Substitutions in a minibinder against an Actinomycetes cupin domain-containing protein

Target sequence: MTNNAAPTVRKFDTAHSDRTTQLPDHRIRITPAVEATEGGPLSAYGATFGQGERAKLPAPYEEVWVIVRGLLRLNWNGDSLTVGAGEYLHVPRNSPGEVEALEETTLVCVSVPAH

Starting binder sequence: SRARRVVAAKARTATRRMVRFGYSLEAFREWAAKQIREARIPDPERMLEENLRGFEEYKRSFHAR

Structure prediction before any mutation:
């Protein structure tokens, strides 16, 4: 018997679940966690970028990318920095720039609103 | 059919993530075609066209915001 009105804390693995999906010919894996279909205000998922994979930052929503393992290089507006395990990015809506995985990198992405 | 619904749901999730991370329409086409073939969808060309239309619509919405 389940009370659907009661909040429930859930735990997710960042990189591995029975729903983890390998995107084709690109070394990116997605592990779903909190999805828009649940009706809440945010989305959350794990992403693993293979070495050399790139991703653009601009998106019509605000995000936090928490690096669990690996190393990303962020380039924006002529500046560059790296983000490694234990560090995270705040990515405002429509942030210019892109990241590149300097090694295989696993992160948690949380975005608002849910999409 | 159940298989068609499963493939459609996977395509919607993949669309959102691939657009977020800057994948091309051609990369999505290759991925979607494989899912459709492996699921042995009847009339695979039609379902592929539907998935491609969905990807393009979402990508336009994504960039219009």
């Amino acid at each position: 018997m389940t009370n659907n009105a009661a909040p429930t804390v859930r735990k997710f693995d960042t990189a591995h679940s029975d729903r983890t999906t390998q995107l084709p010919d690109h070394r990116i894996r997605i592990t779903p966690a909190v999805e828009a279909t649940e009706g809440g205000p945010l989305s959350a998922y794990g992403a693993t970028f293979g070495q050399g994979e790139r991703a653009k930052l601009p998106a019509p929503y605000e995000e936090v990318w928490v690096i669990v393992r690996g190393l990303l290089r962020l380039n924006w507006n002529g500046d560059s920095l790296t983000v490694g395990a234990g560090e995270y990015l705040h990515v405002p809506r429509n942030s210019p720039g892109e990241v590149e995985a300097l090694e295989e990198t696993t992160l948690v992405c949380v975005s608002v609103p849910a999409h | 059919s159940r298989a068609r619904r499963v493939v459609a749901a996977k395509a919607r999730t993949a669309t959102r993530r691939m657009v977020r991370f800057g994948y091309s329409l051609e990369a999505f086409r290759e991925w979607a075609a494989k899912q459709i073939r492996e699921a042995r969808i009847p009339d695979p060309e039609r379902m592929l066209e539907e998935n491609l239309r969905g990807f393009e619509e979402y990508k336009r919405s994504f960039h219009a915001r």

Every structure and effect described here was computed, with effects judged by comparing predicted complexes, and none was measured.

1. The first mutant carried R16->N, W31->L and R65->W, and its predicted affinity fell below that of the starting design, which remained the baseline. The binder's R16, in helix 1, had rested against target H115, its W31, in helix 2, against target P24, and its terminal R65 against target P60. The mutant could not be placed reliably on the target, and with three separate sites altered, no single substitution could be blamed.

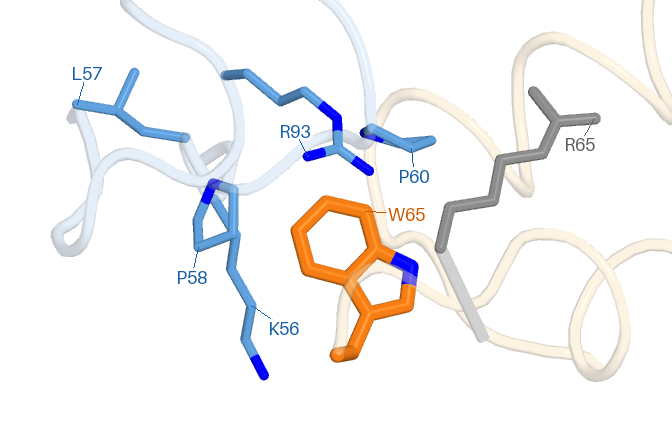
R65->W, with the mutant overlaid on the baseline pose, showing the old side chain in gray, the new one in orange and target residues including P58, P60 and R93 in blue. In every panel, a dashed line is a polar contact in that particular model; some don't hold up in repeat predictions, and the text doesn't count them.

2. In the F21->Q mutant, the predicted interaction with the target was greatly weakened, and the baseline stood. The binder's F21, in helix 1, had lain against a largely hydrophobic patch formed by target I30, Y45, F49 and A55. No dependable pose emerged with glutamine. A smaller, polar side chain covers such a surface less well, which suggested that this particular baseline relied on the ring to stay seated.

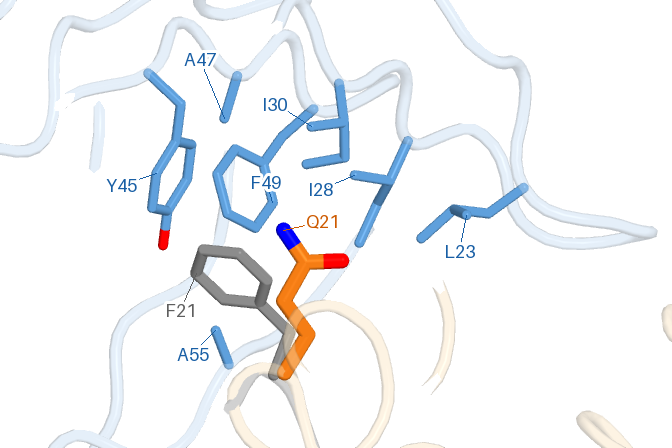
F21->Q, overlaid on the baseline pose, with target residues including I30, Y45, F49 and A55.

3. Mutant E30->K was predicted to be affinity-lowering and was set aside. The binder's E30, in helix 2, had sat near the like charge of target D25, so simple electrostatics would have favored lysine. The mutant's placement was uncertain, however, and the contacts did not explain the loss.

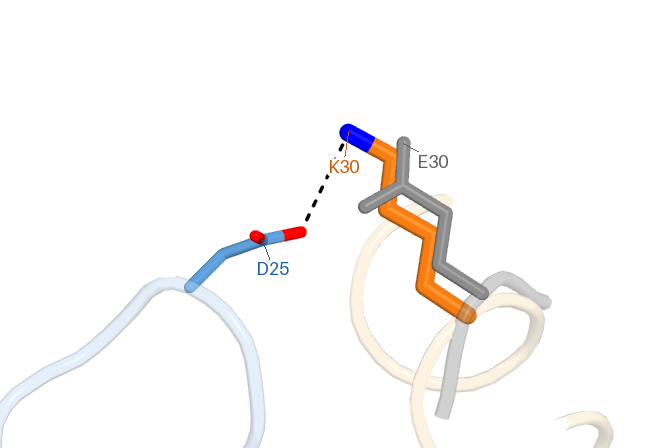
E30->K beside target D25.

4. The binder with F21->E was predicted to underperform the baseline by a wide margin and was dropped. It gave up the ring that had met target I30, Y45, F49 and A55, and it had no well-defined binding position. Removing water from a carboxylate is costly, so a negative charge was probably a poor match for this mostly nonpolar patch.

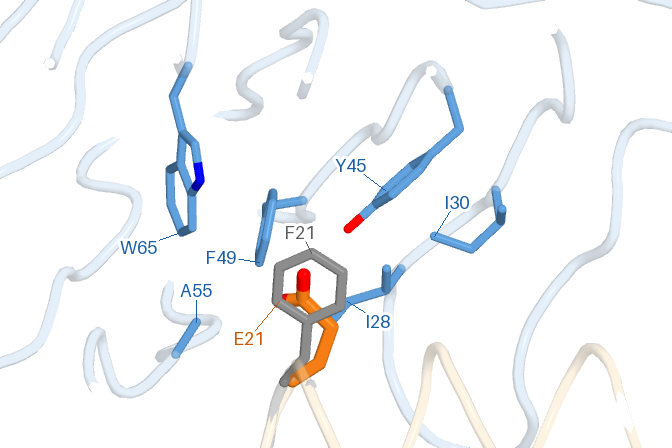
F21->E, overlaid on the baseline pose, with target residues including I30, Y45, F49 and W65.

5. With R17->V, M18->Y and Y23->I, the binder's modelled grip on the target loosened, and the baseline was kept. In helix 1, binder R17 had touched target I30 and Y45, and binder M18 target L23 and P24. In the following loop, binder Y23 had met target L23 and H26. The shorter, branched valine and isoleucine may have lacked reach, or the new tyrosine may have been too bulky, but the pose was unreliable and the effects could not be separated.

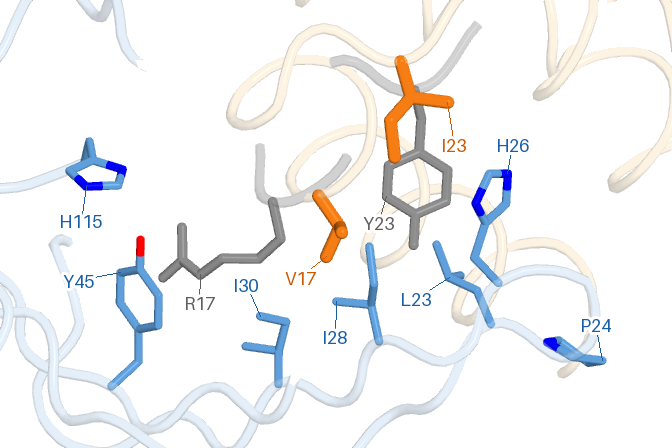
Y23->I and R17->V with target residues including L23, H26, I30 and Y45.

6. One would have expected the mutant with R20->L and Y23->I to bind far more weakly than the baseline, and it was not kept. The binder's R20, in helix 1, had formed a salt bridge with target E63, hydrogen-bonded to the backbone of target K56 and L57, and lain along target A59 and Y61. Leucine offered neither the charge nor the side-chain donors. That was a plausible cause, although binder Y23 changed too and no trustworthy complex was obtained.

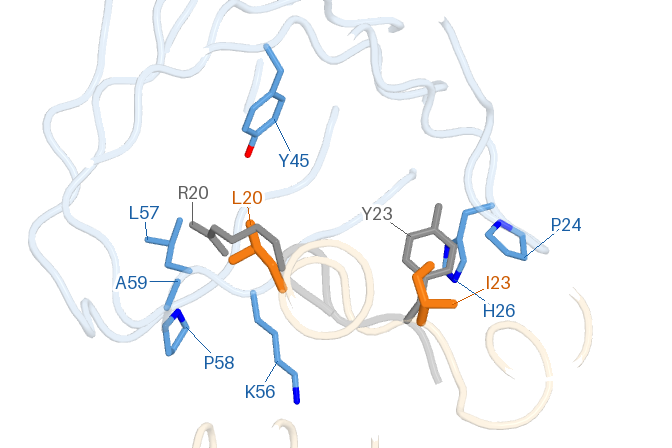
R20->L and Y23->I with target residues including H26, K56, L57 and A59.

7. Under A9->S, F21->E and F62->Y, predicted affinity moved sharply downward, leaving the baseline in place. The binder's A9, in helix 1, had made no steady contact, while its F62, in helix 3, had covered target A59, P60 and Y61. The new side chains could not be located with confidence. F21->E had already caused a large loss alone, so this result said little about serine or tyrosine.

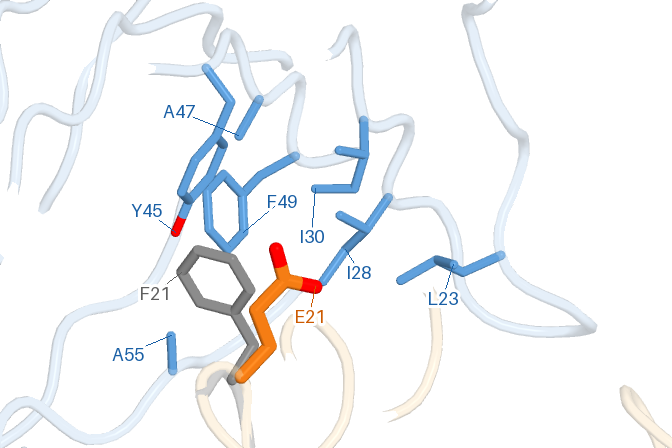
F21->E, overlaid on the baseline pose, with target residues including L23, I30, Y45 and F49.

8. In the mutant with R20->F and Y23->L, the computed interaction was much weakened, and neither substitution was retained. Phenylalanine supplied bulk but could not reproduce arginine's bonds to target E63 and the target backbone, while leucine removed the ring beside target L23 and H26. The pose was again unresolved. Together with mutant 6, this suggested a need for arginine's polar tip, though binder position 20 had not been changed alone.

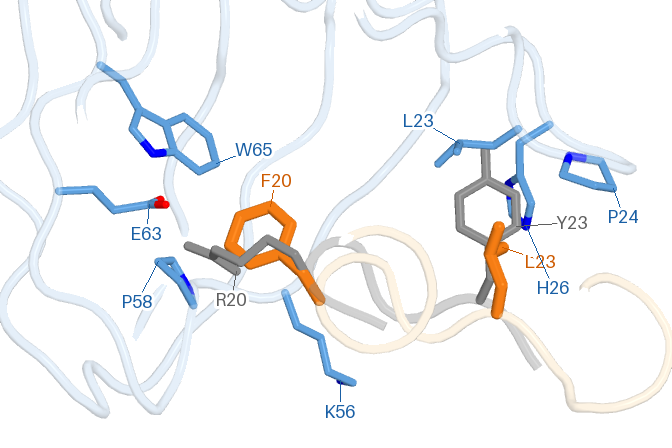
R20->F and Y23->L with target residues including L23, H26, K56 and E63.

9. The mutant with F62->A and R65->T was classed as affinity-lowering in the predictions and was discarded. Both original binder residues had leaned on target P60, with F62 also reaching target A59 and Y61. Cutting a phenyl ring back to alanine probably sacrificed useful nonpolar contact, but the complex was poorly defined and threonine's share was unknown.

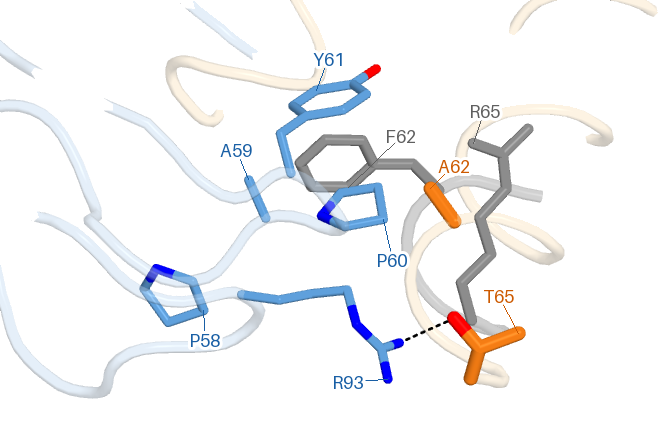
F62->A and R65->T with target residues including A59, P60 and Y61.

10. The binder with R65->Q was predicted to outbind the baseline by a wide margin and became the new baseline. Glutamine lay against target P60, as arginine had. The gains appeared in helix 1, where binder T13 now touched target P32 and E35, and binder R17 hydrogen-bonded to target H115. Removing a positive charge in the vicinity of target R93 may have helped the binder settle, but the unchanged local contact did not explain so large an effect.

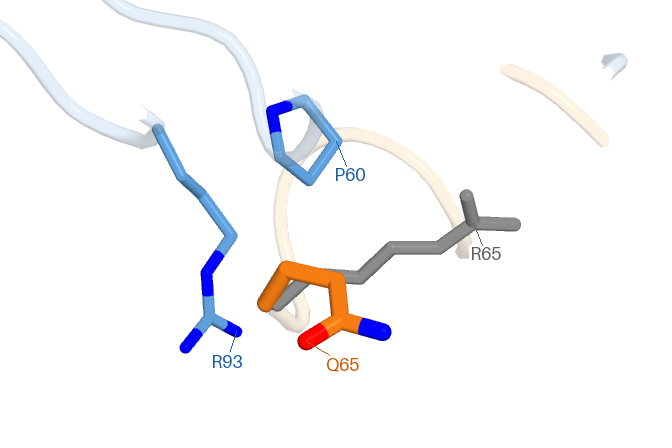
R65->Q with target P60 and R93.

11. With R17->K and Y23->R, the predicted grip loosened, so the baseline stayed. Lysine at binder position 17 preserved the contacts with target I30 and Y45 and the hydrogen bond to target H115. Arginine at binder position 23 gained a salt bridge with target D25 and a hydrogen bond to target H26, but lost tyrosine's packing against target L23 and P24 and its bond to the P24 backbone. Binder R12 also reached target T37. The new contacts seemed to be worth less than tyrosine's fit, although lysine may have contributed to the loss.

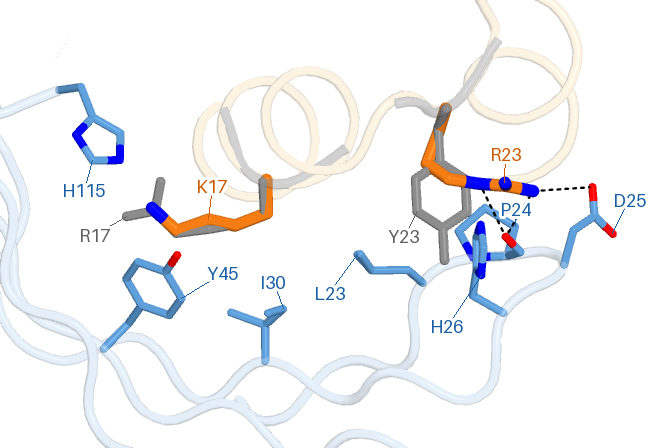
Y23->R and R17->K with target residues including P24, D25, H26, Y45 and H115.

12. The F62->N mutant was expected to bind much more weakly than the baseline and was rejected. A small amide replaced the ring that had spanned target A59, P60 and Y61, and the binder no longer had a clear placement. Aromatic rings pack well against proline and tyrosine, so the lost surface was the likely cause.

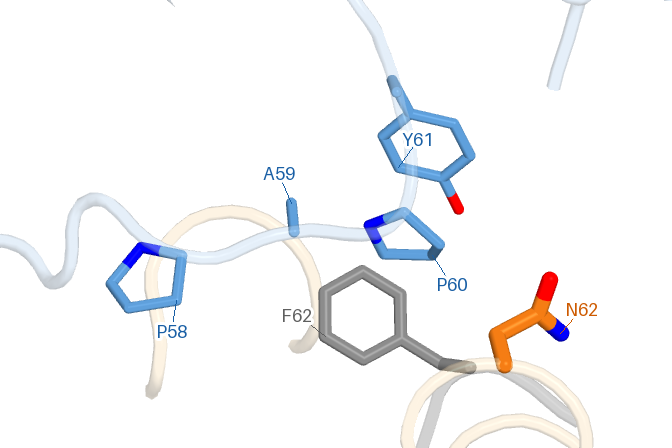
F62->N with target P58, A59, P60 and Y61.

13. Under F62->D, computed affinity dropped steeply, and the baseline was unchanged. Aspartate made no lasting contact with the target, leaving the phenylalanine's site on target A59, P60 and Y61. Binder Q65 also came away from target P60, and binder Y23 lost its hydrogen bond to the backbone of target P24. These wider losses suggested that the ring helped to steady the interface beyond its own neighborhood.

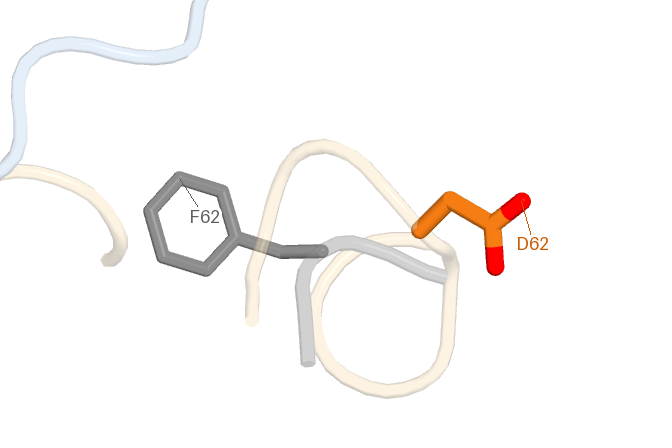
F62->D, with the baseline binder overlaid on the new pose and no target residue close enough to be drawn.

14. In the mutant with R5->E, N51->L and K59->A, the predicted interaction was greatly strengthened, and all three substitutions entered the baseline. Binder position 5 lay in helix 1 and positions 51 and 59 in helix 3, and none had steady target contact before or after. Elsewhere, binder R12 gained contact with target T37, and binder T13 and R17 gained hydrogen bonds to target R19 and Y45, respectively. Packing was lost between binder T13 and target E35, and between binder W31 and target T21. The effect was presumably indirect, perhaps through steadier helices or a lower positive charge on the binder, and could not be assigned to one substitution.

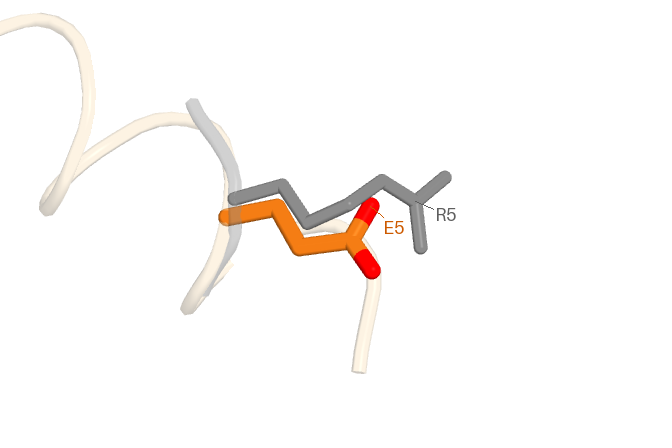
R5->E, with no target residue close enough to be drawn.

15. The mutant with F21->Q and A33->R was predicted to be affinity-enhancing and became the baseline. By now, binder F21 had been resting on target Y45, F49, A55 and W65. Glutamine instead touched target A55 and K56 and hydrogen-bonded to the K56 backbone. Binder position 33, in helix 2, made no steady contact as either residue. Along helix 1, binder R2 gained a salt bridge with target D18, while nearing the like charge of target R19, and binder V6 met that same arginine. Binder T13 lost its contacts with target R19, P32 and E35. The contrast with mutant 2 suggested that glutamine could be accommodated once other substitutions supported the interface, though its contribution was not separated from that of A33->R.

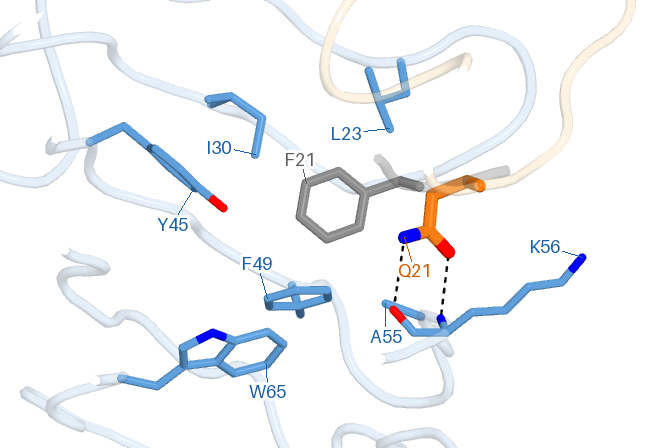
F21->Q with target residues including Y45, F49, A55, K56 and W65.

16. The binder with M18->L underperformed the baseline in predicted binding, so methionine was kept. Both side chains touched target P24, and the mutant added contacts from binder Y23 to target H26 and from binder F62 to target Y61. However, binder R17 lost its packing against target Y45 and its hydrogen bonds to target Y61 and H115. The branched leucine may have sat differently from the flexible methionine and displaced its neighbor.

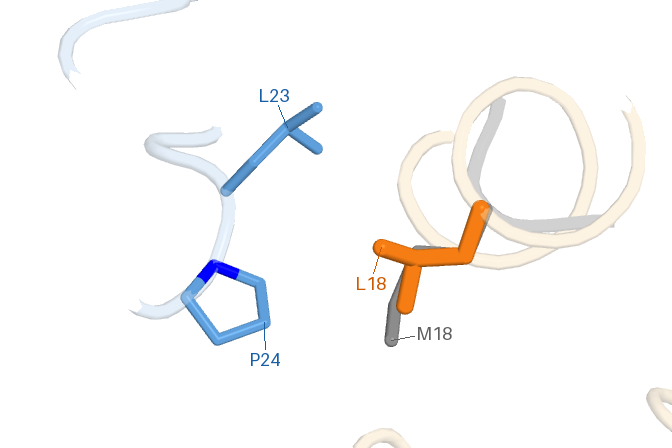
M18->L with target L23 and P24.

17. The modelled grip of the T13->G mutant loosened, and threonine was retained. Binder T13, in helix 1, had fitted against target T21 and I30, whereas glycine only grazed target I30 and P32. Binder R17 lost the same interactions as in mutant 16. New contacts from binder K10, M18 and R20 to target T21, L23 and the K56 backbone, respectively, did not compensate. Glycine probably left a gap and may also have made the helix more flexible.

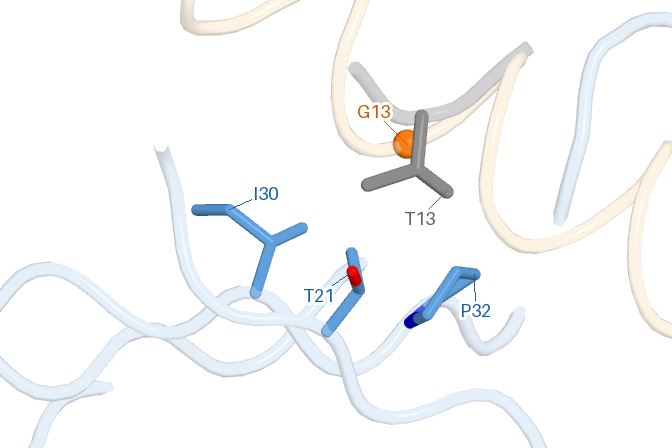
T13->G with target T21, I30 and P32.

18. One would have expected the A9->S mutant to bind about as tightly as the baseline, which kept its alanine. Binder A9 now rested against target R19, and serine preserved that contact while adding a hydrogen bond to it. The bond brought no clear gain, perhaps because it only replaced bonds that both groups could make with water.

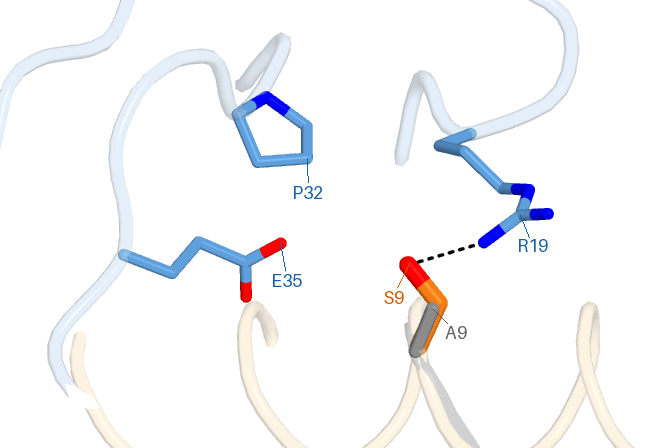
A9->S with target R19, P32 and E35.

The best design overall was mutant 15, which carried R5->E, F21->Q, A33->R, N51->L, K59->A and R65->Q. It was predicted to bind far better than the starting design, and its interface was modelled with confidence.

Final binder sequence: SRAREVVAAKARTATRRMVRQGYSLEAFREWARKQIREARIPDPERMLEELLRGFEEYARSFHAQ

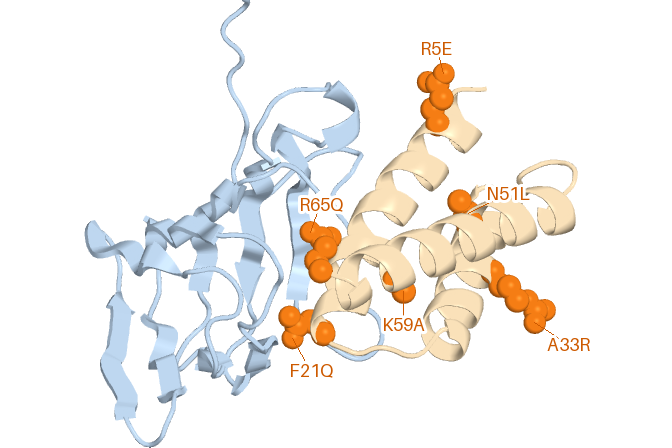
The whole final complex, with the target in pale blue, the binder in pale orange and the side chains that differ from the start as orange spheres.

Taken together, the predictions favored an interface carried mainly by the binder's helix 1. Arginine at position 20 paired with target E63 and bonded to the target L57 backbone, while arginine at 17 combined packing with hydrogen bonds to target Y45, Y61 and H115. Threonine was preferred to glycine at binder position 13, and methionine to leucine at 18, while alanine and serine served about equally at 9. Binder R2 and R12 added salt bridges with target D18 and E35. Around this helix, the predictions favored aromatic rings against the target's prolines: binder F62 on target A59 and P60, and binder Y23 and W31 on target P24. The evidence was most direct for F62, since binder R17, R20, Y23 and W31 were only changed in combination.

The predictions also favored glutamine over arginine at binder position 65, and E5, L51 and A59 as a group outside the interface. Binder position 21 depended on context, with phenylalanine much preferred at the start and glutamine accepted later alongside R33. The changes to avoid in the binder were glutamate at 21, small polar or acidic residues at 62, lysine at 30 and, probably, hydrophobic replacements for R20. Added salt bridges and hydrogen bonds did not reliably improve predicted binding, especially when existing packing was given up.